Engineer: The target is a bacterial thioredoxin domain-containing protein, with this sequence: MNAPYETAQPSRAELDALRGPTLVEFGTNWCGICKAAQPLIGEALAEAPTLRHLKVEDGSGRPLGRSFGVKLWPTLIFLRDGREIARLVRPDSAAAIRDQLAQLGGGAA

The starting binder is a nanobody: QLQLVESGGGLVQAGGSMRLSCAASRNISDYGMGWHRQAPGKQRELVAKIMFSVPYYADSVKGRFTISRDNTKNTVYLQMNSLKVEDTAVYYCAARSWSTYRYYWGQGTQVTVSS

The predicted pose of the binder on its target:
């Protein structure tokens, strides 16, 4: 069972200062498309068990999602050393997610 | 394995203050940290959590409790002010790994607020 999207969130400056690879997932706990994506995300992340994965609730007035321009849920933002290198909007396959995870991890070496 | 040890609990009169501490066995920078509590016969409930530097509080404790963390000491604190009898519970330190979302729990510390 995947963890819920958190109401608590870091500031954008805190994300920008992170080192190494991070996946930030924006969504809501009531969103049907977010729920449908959870098995795909879980399958992909099984191959990256040490990846920092922040699940952040998004919505009107939520500053972190606004700072990334998130418009649709779920949106996966792939960060390296605080910089966005890719994003996936409403991913519909684990393979698409795994490809981005491989690119994210490959650059860390 | 991450291990968490709470301290600072005990007996306090209503209106009083108490500070709980949670010492972690290793670096907590990559963990979400929090405090939960469980009163007799009730389910364990979230009291406070801190995501990086940003705290979140249950409505029942807002304005009275403050969570903080000191990553250099691998320690999380819960400052509890204006305590009420209904705050009586076992308080548990919790950590959640950002990578696996696995929870780690301390043993708990009893807080008893007398009228």
């Amino acid at each position: 069972m995947n963890a819920p999207y958190e109401t608590a969130q870091p500031s954008r400056a805190e994300l920008d200062a992170l080192r190494g690879p991070t996946l930030v997932e924006f969504g809501t706990n009531w969103c049907g498309i977010c729920k449908a994506a959870q098995p795909l995300i879980g399958e992909a992340l099984a191959e990256a068990p040490t990846l920092r994965h922040l699940k952040v609730e998004d919505g009107s007035g939520r500053p972190l999602g606004r700072s990334f321009g998130v418009k649709l849920w779920p949106t996966l933002i792939f960060l390296r050393d605080g910089r966005e290198i890719a994003r996936l909007v409403r991913p519909d396959s684990a393979a698409a997610i795994r490809d981005q995870l491989a690119q994210l991890g490959g650059g860390a070496a | 394995q991450l291990q968490l040890v709470e301290s600072g609990g005990g007996l306090v009169q209503a209106g009083g203050s108490m500070r709980l501490s949670c010492a972690a066995s290793r670096n907590i920078s990559d963990y979400g940290m929090g405090w939960h509590r469980q009163a007799p016969g009730k389910q364990r409930e979230l009291v406070a959590k801190i995501m990086f530097s940003v705290p979140y509080y249950a409505d029942s404790v807002k304005g009275r409790f403050t969570i903080s963390r000191d990553n250099t000491k691998n320690t999380v604190y819960l400052q509890m002010n204006s305590l009420k009898v209904e705050d009586t519970a076992v308080y548990y330190c919790a950590a959640r790994s950002w990578s696996t979302y696995r929870y780690y729990w301390g043993q708990g510390t009893q807080v008893t607020v007398s009228s």

How does it sit on the target?

Analyst: All structures and binding changes here come from computational prediction, with nothing measured in the lab. Numbering is sequential along each chain and follows no antibody scheme.

In the binder's CDR2, Met51 rests on target Ala8, Phe52 lies against target Pro10, Glu14, Leu18 and Leu54, and Ser53 hydrogen-bonds to Glu14 in a target helix. In CDR3, Trp98 and Tyr101 bond to the backbone of the target strand around His53, while Ser99 meets the preceding loop. Binder Asp30 forms a salt bridge with target Arg52, and binder Lys49 and Arg96 both pair with target Glu6.

Engineer: Take that design as the reference. Is the binder mutation Lys49Arg likely to harm binding?

Analyst: Yes, it is predicted to be harmful. Lysine pairs with Glu6 in the target's N-terminal loop, whereas the arginine mutant cannot be placed reliably on the target. The charge is unchanged, so the bulkier guanidinium group may fit poorly, but there are no contacts to confirm that.

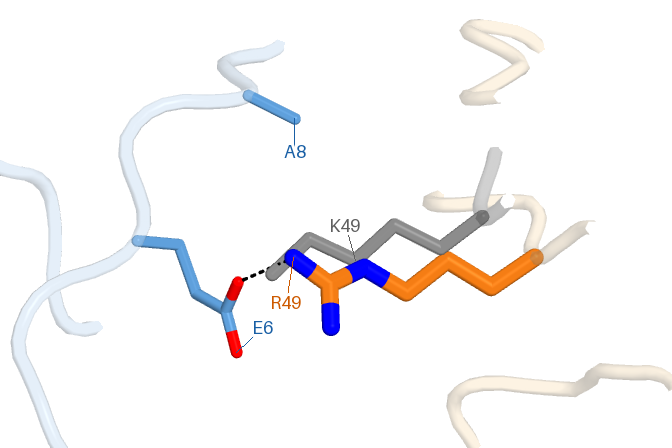
Lys49Arg near target Glu6 and Ala8, with the old side chain in gray, the new one in orange and target residues in blue. Throughout, dashed lines are the polar contacts of just the one model drawn; the text follows the consensus of the predictions, so the two can differ.

Engineer: Does Trp98Phe gain or lose affinity relative to the reference?

Analyst: It gains a great deal of predicted affinity and becomes the reference. Both rings lie against target Arg52 and Leu54, and both residues make a backbone-to-backbone hydrogen bond with target His53. The unchanged contacts don't explain the gain, though the smaller ring may settle more easily beside the strand.

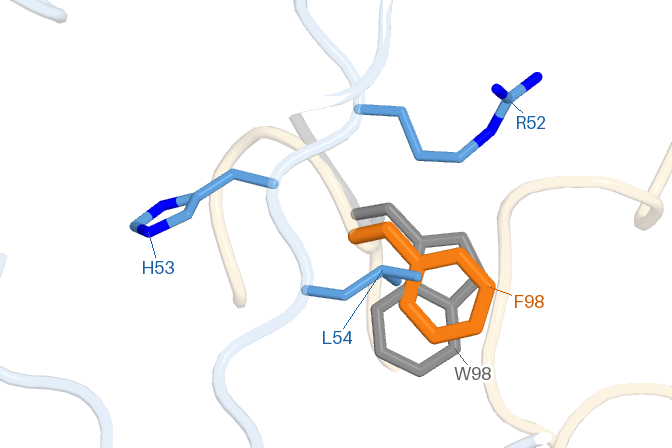
Trp98Phe with target Arg52, His53 and Leu54.

Engineer: Verdict on Val54Phe?

Analyst: Detrimental, as modelled. This CDR2 valine touches target Pro10, while phenylalanine lies against target Ala8 and Gln9 instead. A compact side chain seems to suit this stretch of loop better, and valine stays.

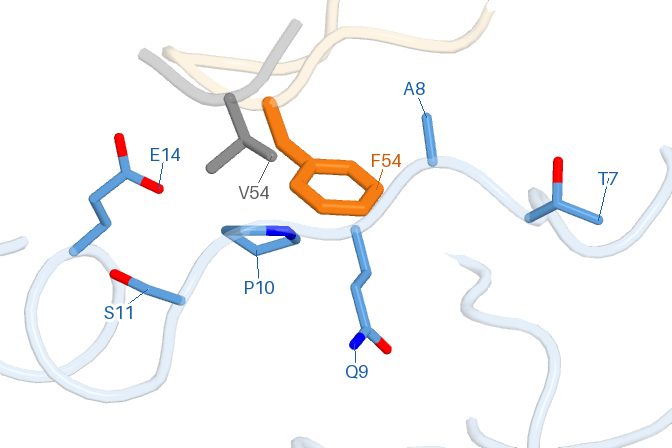
Val54Phe beside target Thr7 through Ser11 and Glu14.

Engineer: Is Phe52Leu likely to hurt?

Analyst: Yes, weaker binding is expected. Leucine keeps target Pro10 and Glu14 but no longer reaches Leu18. Elsewhere, binder Tyr101 picks up target Met1, and binder Met51 loses target Gln9. Leucine is still hydrophobic, but probably covers this patch less fully than the broad ring.

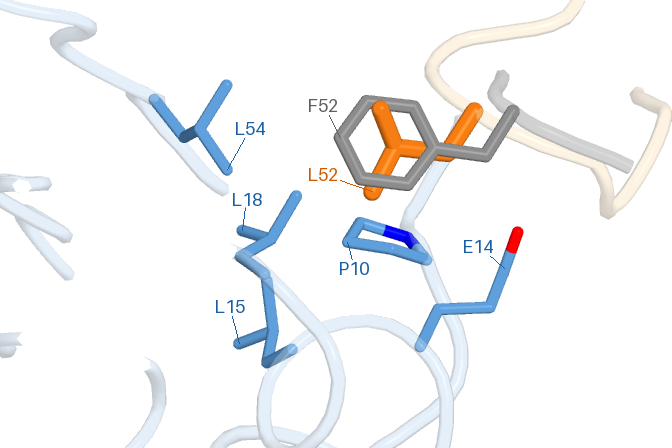
Phe52Leu among target Pro10, Glu14, Leu15, Leu18 and Leu54.

Engineer: Does affinity rise or fall with Phe98Ile?

Analyst: It is predicted to fall sharply. Phenylalanine sits against target Arg52 and Leu54 with its backbone bonded to His53, but the isoleucine mutant has no dependable bound arrangement. A branched aliphatic side chain appears to be a poor substitute for a flat ring here.

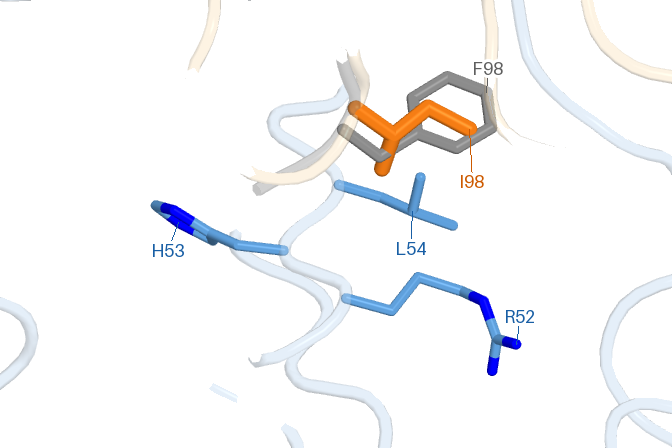
Phe98Ile with target Arg52, His53 and Leu54.

Engineer: What is the verdict on Thr100Tyr?

Analyst: Detrimental in the prediction. This CDR3 threonine only grazes target Pro49. Tyrosine makes fuller contact with that proline, and binder Ser99 gains a hydrogen bond to the backbone of target Thr50. Those additions don't account for the decline; more contact does not always mean a better design.

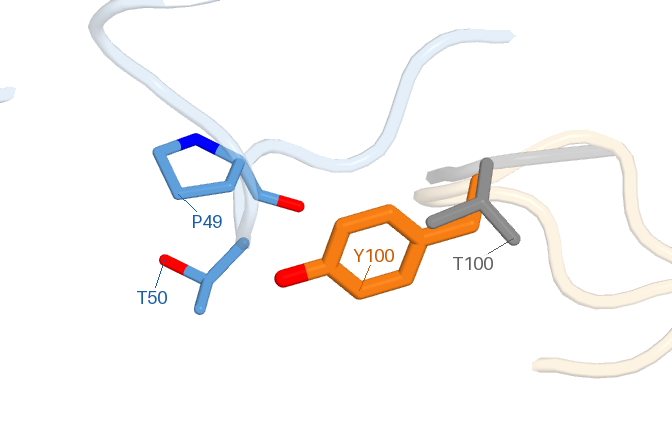
Thr100Tyr beside target Pro49 and Thr50.

Engineer: Would Phe98Glu be harmful to binding?

Analyst: Yes, the predicted harm is large. The mutant finds no convincing placement, so its contacts cannot be compared with those of the ring. Target Arg52 might look like a partner for glutamate, but a carboxylate is presumably ill suited to covering target Leu54 and the arginine's hydrocarbon stem.

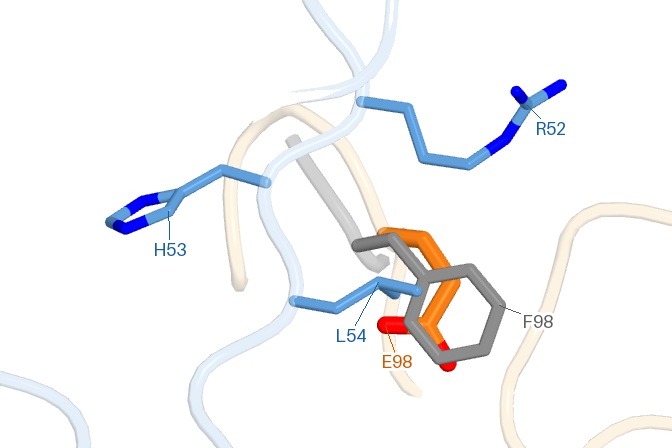
Phe98Glu with target Arg52, His53 and Leu54.

Engineer: Does Met51Phe lose or gain affinity?

Analyst: It gains computed affinity and is carried forward with Trp98Phe. Methionine touches target Ala8 and Gln9, whereas phenylalanine spans Glu6, Ala8 and Pro10 in the target's loop and Leu54 and Val56 in its strand. The ring plausibly fills the space between those segments.

Its neighbours adjust too. Binder Phe52 reaches target Leu54, binder Val54 shifts from target Pro10 to Ala8, and binder Tyr101 gains target Met1. Binder Arg96 gives up its salt bridge to target Glu6.

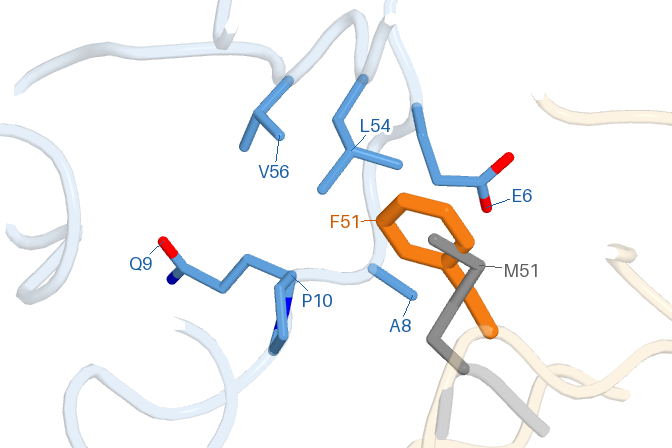
Met51Phe among target Glu6, Ala8, Gln9, Pro10, Leu54 and Val56.

Engineer: Verdict on Val54Phe in this new reference?

Analyst: Strongly detrimental, by prediction. Valine now touches target Ala8, and phenylalanine adds Gln9, but binder Phe51 loses target Val56. The added bulk may nudge CDR2 out of its seat.

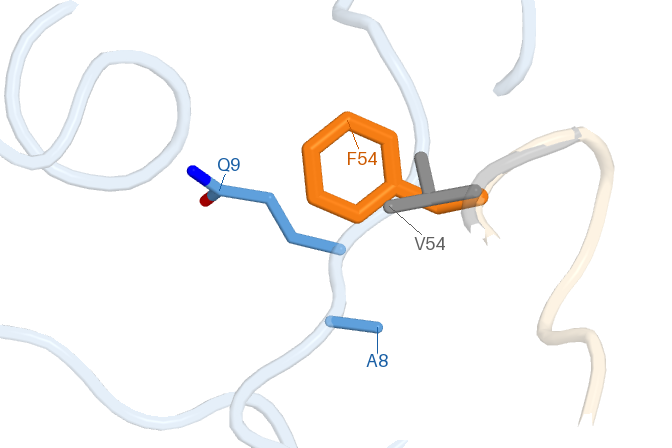
Val54Phe beside target Ala8 and Gln9.

Engineer: Is Phe52Tyr likely to be harmful?

Analyst: Yes, binding is expected to be much weaker. Tyrosine retains target Pro10 and Leu18 but loses Glu14 and Leu54. Binder Phe51 also leaves target Val56, binder Val54 moves from target Ala8 back to Pro10, and binder Arg96 regains target Glu6. The hydroxyl may be hard to accommodate in this largely nonpolar patch, forcing the loop to shift.

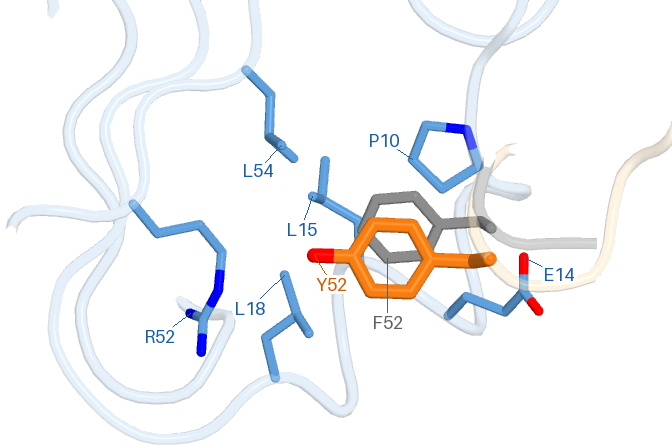
Phe52Tyr among target Pro10, Glu14, Leu15, Leu18, Arg52 and Leu54.

Engineer: Is Ser53Arg a gain or a loss in affinity?

Analyst: A large predicted loss. Serine bonds to target Glu14 through both backbone and side chain. Arginine keeps only the backbone bond and forms no salt bridge despite its opposite charge, while binder Phe51 loses target Val56. The short hydroxyl seems to be at a distance that arginine overshoots.

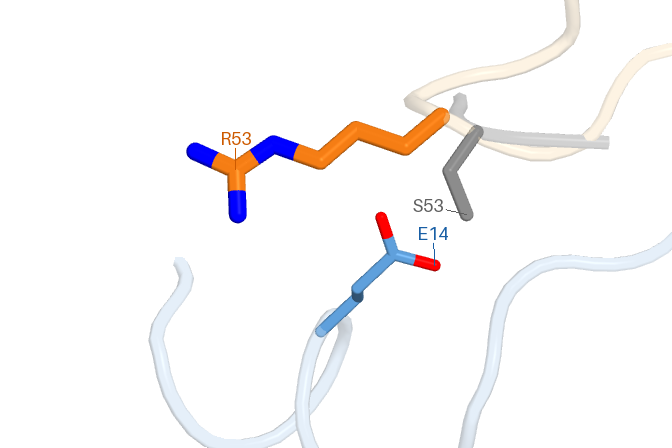
Ser53Arg next to target Glu14.

Engineer: And the verdict on Ser53Asn?

Analyst: Detrimental, as computed. Asparagine still hydrogen-bonds to target Glu14, but the backbone bond disappears. Binder Phe51 loses target Val56, and binder Val54 loses target Ala8. Of the residues compared here, only serine holds the glutamate both ways, which may be why it is favored.

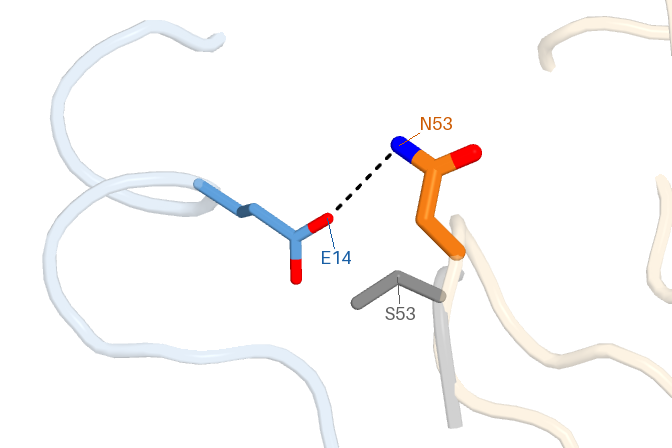
Ser53Asn next to target Glu14.

Engineer: Is Tyr101Ala likely to damage binding?

Analyst: Yes, severely, according to the prediction. Tyrosine lies against target Met1, Ala3, His53 and Lys55 and bonds to the backbone of the last two. Alanine makes no lasting contact, and binder Phe51 loses target Val56. A methyl group presumably cannot replace either the ring's surface or the hydroxyl's bonding.

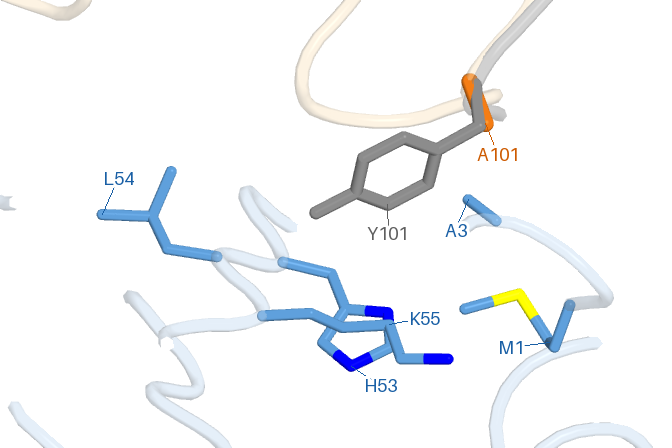
Tyr101Ala with target Met1, Ala3, His53, Leu54 and Lys55.

Engineer: Does Phe51Tyr gain or lose against the reference?

Analyst: It loses modelled affinity. Tyrosine keeps target Glu6, Ala8 and Pro10 and adds Gln9, but lets go of Leu54 and Val56 on the target strand. Binder Val54 also loses target Ala8. The polar tip probably steers the ring away from those hydrophobic strand residues, leaving it on the loop alone, as methionine is in the earlier designs.

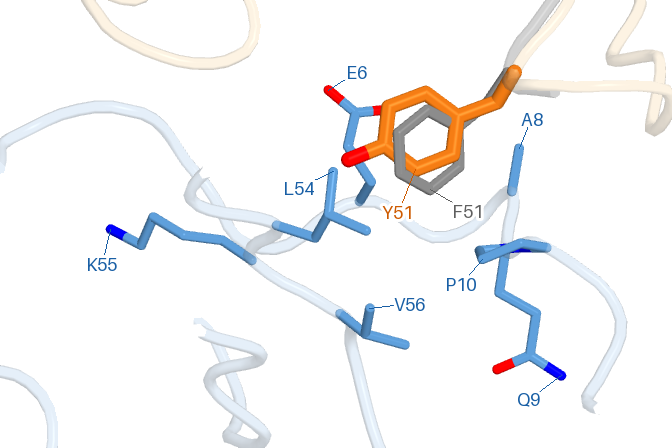
Phe51Tyr among target Glu6, Ala8 through Pro10, and Leu54 through Val56.

Engineer: Verdict on Tyr101Val?

Analyst: Predicted to be highly detrimental. Tyrosine links the target's N-terminus and strand, while the valine mutant yields no trustworthy complex to inspect. Valine is likely too short to span them, and its side chain cannot form hydrogen bonds.

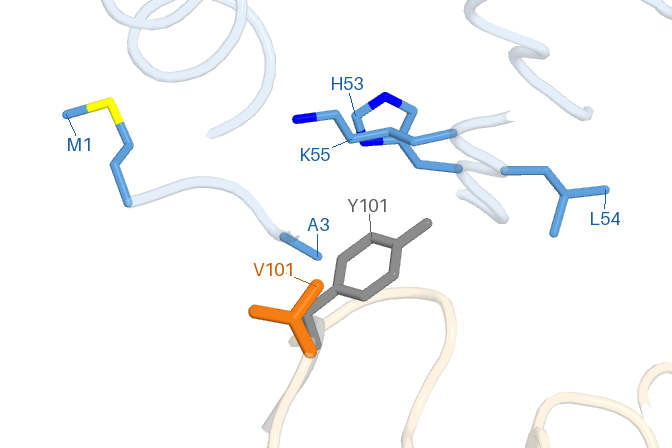
Tyr101Val with target Met1, Ala3, His53, Leu54 and Lys55.

Engineer: Is Tyr56Glu likely to harm binding?

Analyst: No, it is predicted to be beneficial, and it joins the reference. This CDR2 tyrosine has no consistent target contact. Glutamate hydrogen-bonds to target Thr7 and to the backbone of Ala8, and also rests against that alanine. These bonds appear to outweigh both the nearby negative charge of target Glu6 and the loss of binder Tyr101's contact with target Met1.

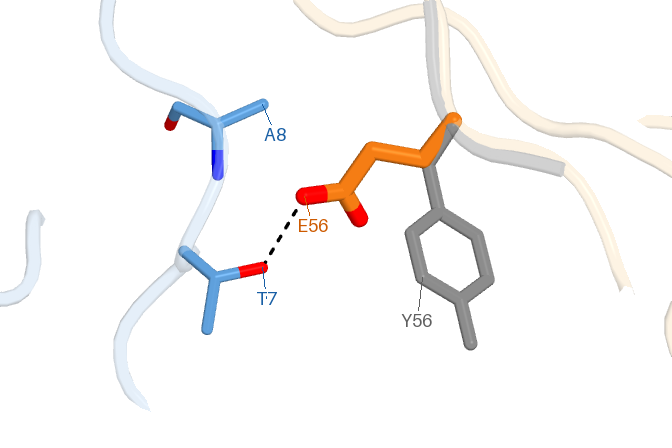
Tyr56Glu beside target Thr7 and Ala8.

Engineer: Does Tyr101Gly raise or lower affinity?

Analyst: It lowers expected affinity. Glycine gives up the packing against target Ala3 and His53 and the bonds to the backbone of target His53 and Lys55, with nothing stable in their place. The drop is milder than with alanine or valine, but the reference differs, so it doesn't establish that glycine is better tolerated.

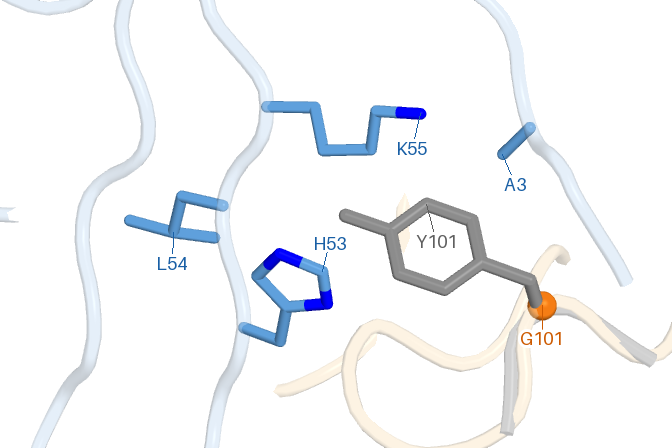
Tyr101Gly with target Ala3, His53, Leu54 and Lys55.

Engineer: Verdict on Phe98Ile, now that the binder has Phe51 and Glu56?

Analyst: Again strongly detrimental in the prediction. The reference holds its ring against target Arg52 and Leu54, while the mutant has no credible docked position. The CDR2 mutations apparently cannot compensate for removing this CDR3 aromatic.

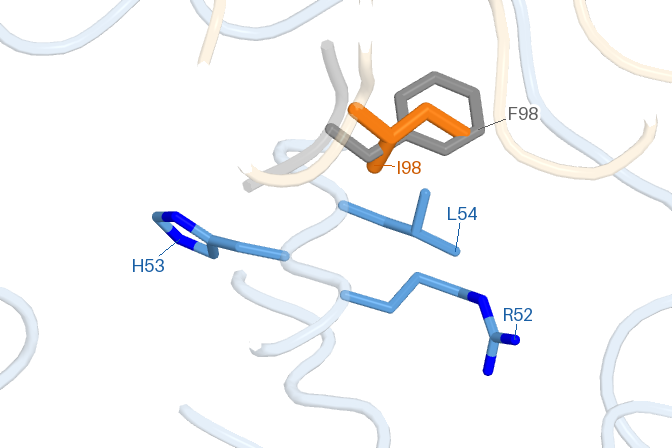
Phe98Ile beside target Arg52, His53 and Leu54.

Engineer: Which design ranks highest overall?

Analyst: Met51Phe+Tyr56Glu+Trp98Phe, which is predicted to bind far better than the start and has a confidently modelled interface. Its sequence is: QLQLVESGGGLVQAGGSMRLSCAASRNISDYGMGWHRQAPGKQRELVAKIFFSVPEYADSVKGRFTISRDNTKNTVYLQMNSLKVEDTAVYYCAARSFSTYRYYWGQGTQVTVSS

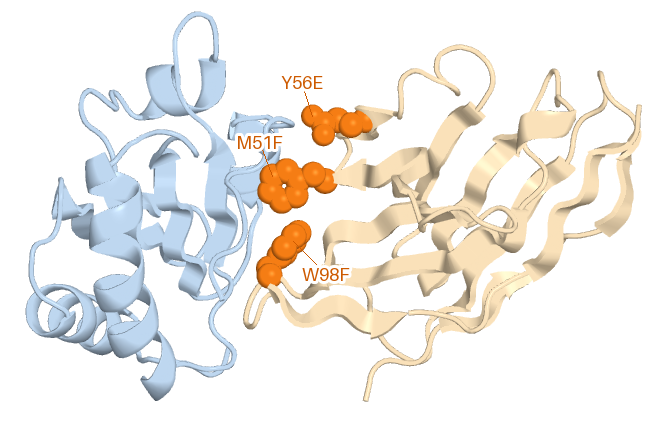
The whole final complex, with the target in pale blue, the binder in pale orange and the side chains that differ from the start as orange spheres.

Engineer: What does this target want from a binder?

Analyst: The predictions favor phenylalanine at binder positions 51, 52 and 98, all gathered around target Leu54. Phe51 joins the target's N-terminal loop to its strand, Phe52 covers target Pro10 and Leu18, and Phe98 lies against target Arg52 while pairing its backbone with His53.

Around that core, they favor well-placed polar groups on the binder: Tyr101 for the target strand's backbone, a small Ser53 for target Glu14, Glu56 for target Thr7 and Ala8, and Lys49 for target Glu6. Binder Asp30 and Ser99 also make contacts, though no mutant tests their importance.

They disfavor adding a hydroxyl to the binder's rings at 51 or 52, using aliphatic residues at 51, 52 or 98, placing glutamate or the larger tryptophan at 98, and trimming Tyr101. They also disfavor larger side chains at 49, 53, 54 and 100, even where the replacement offers a complementary charge or an extra contact.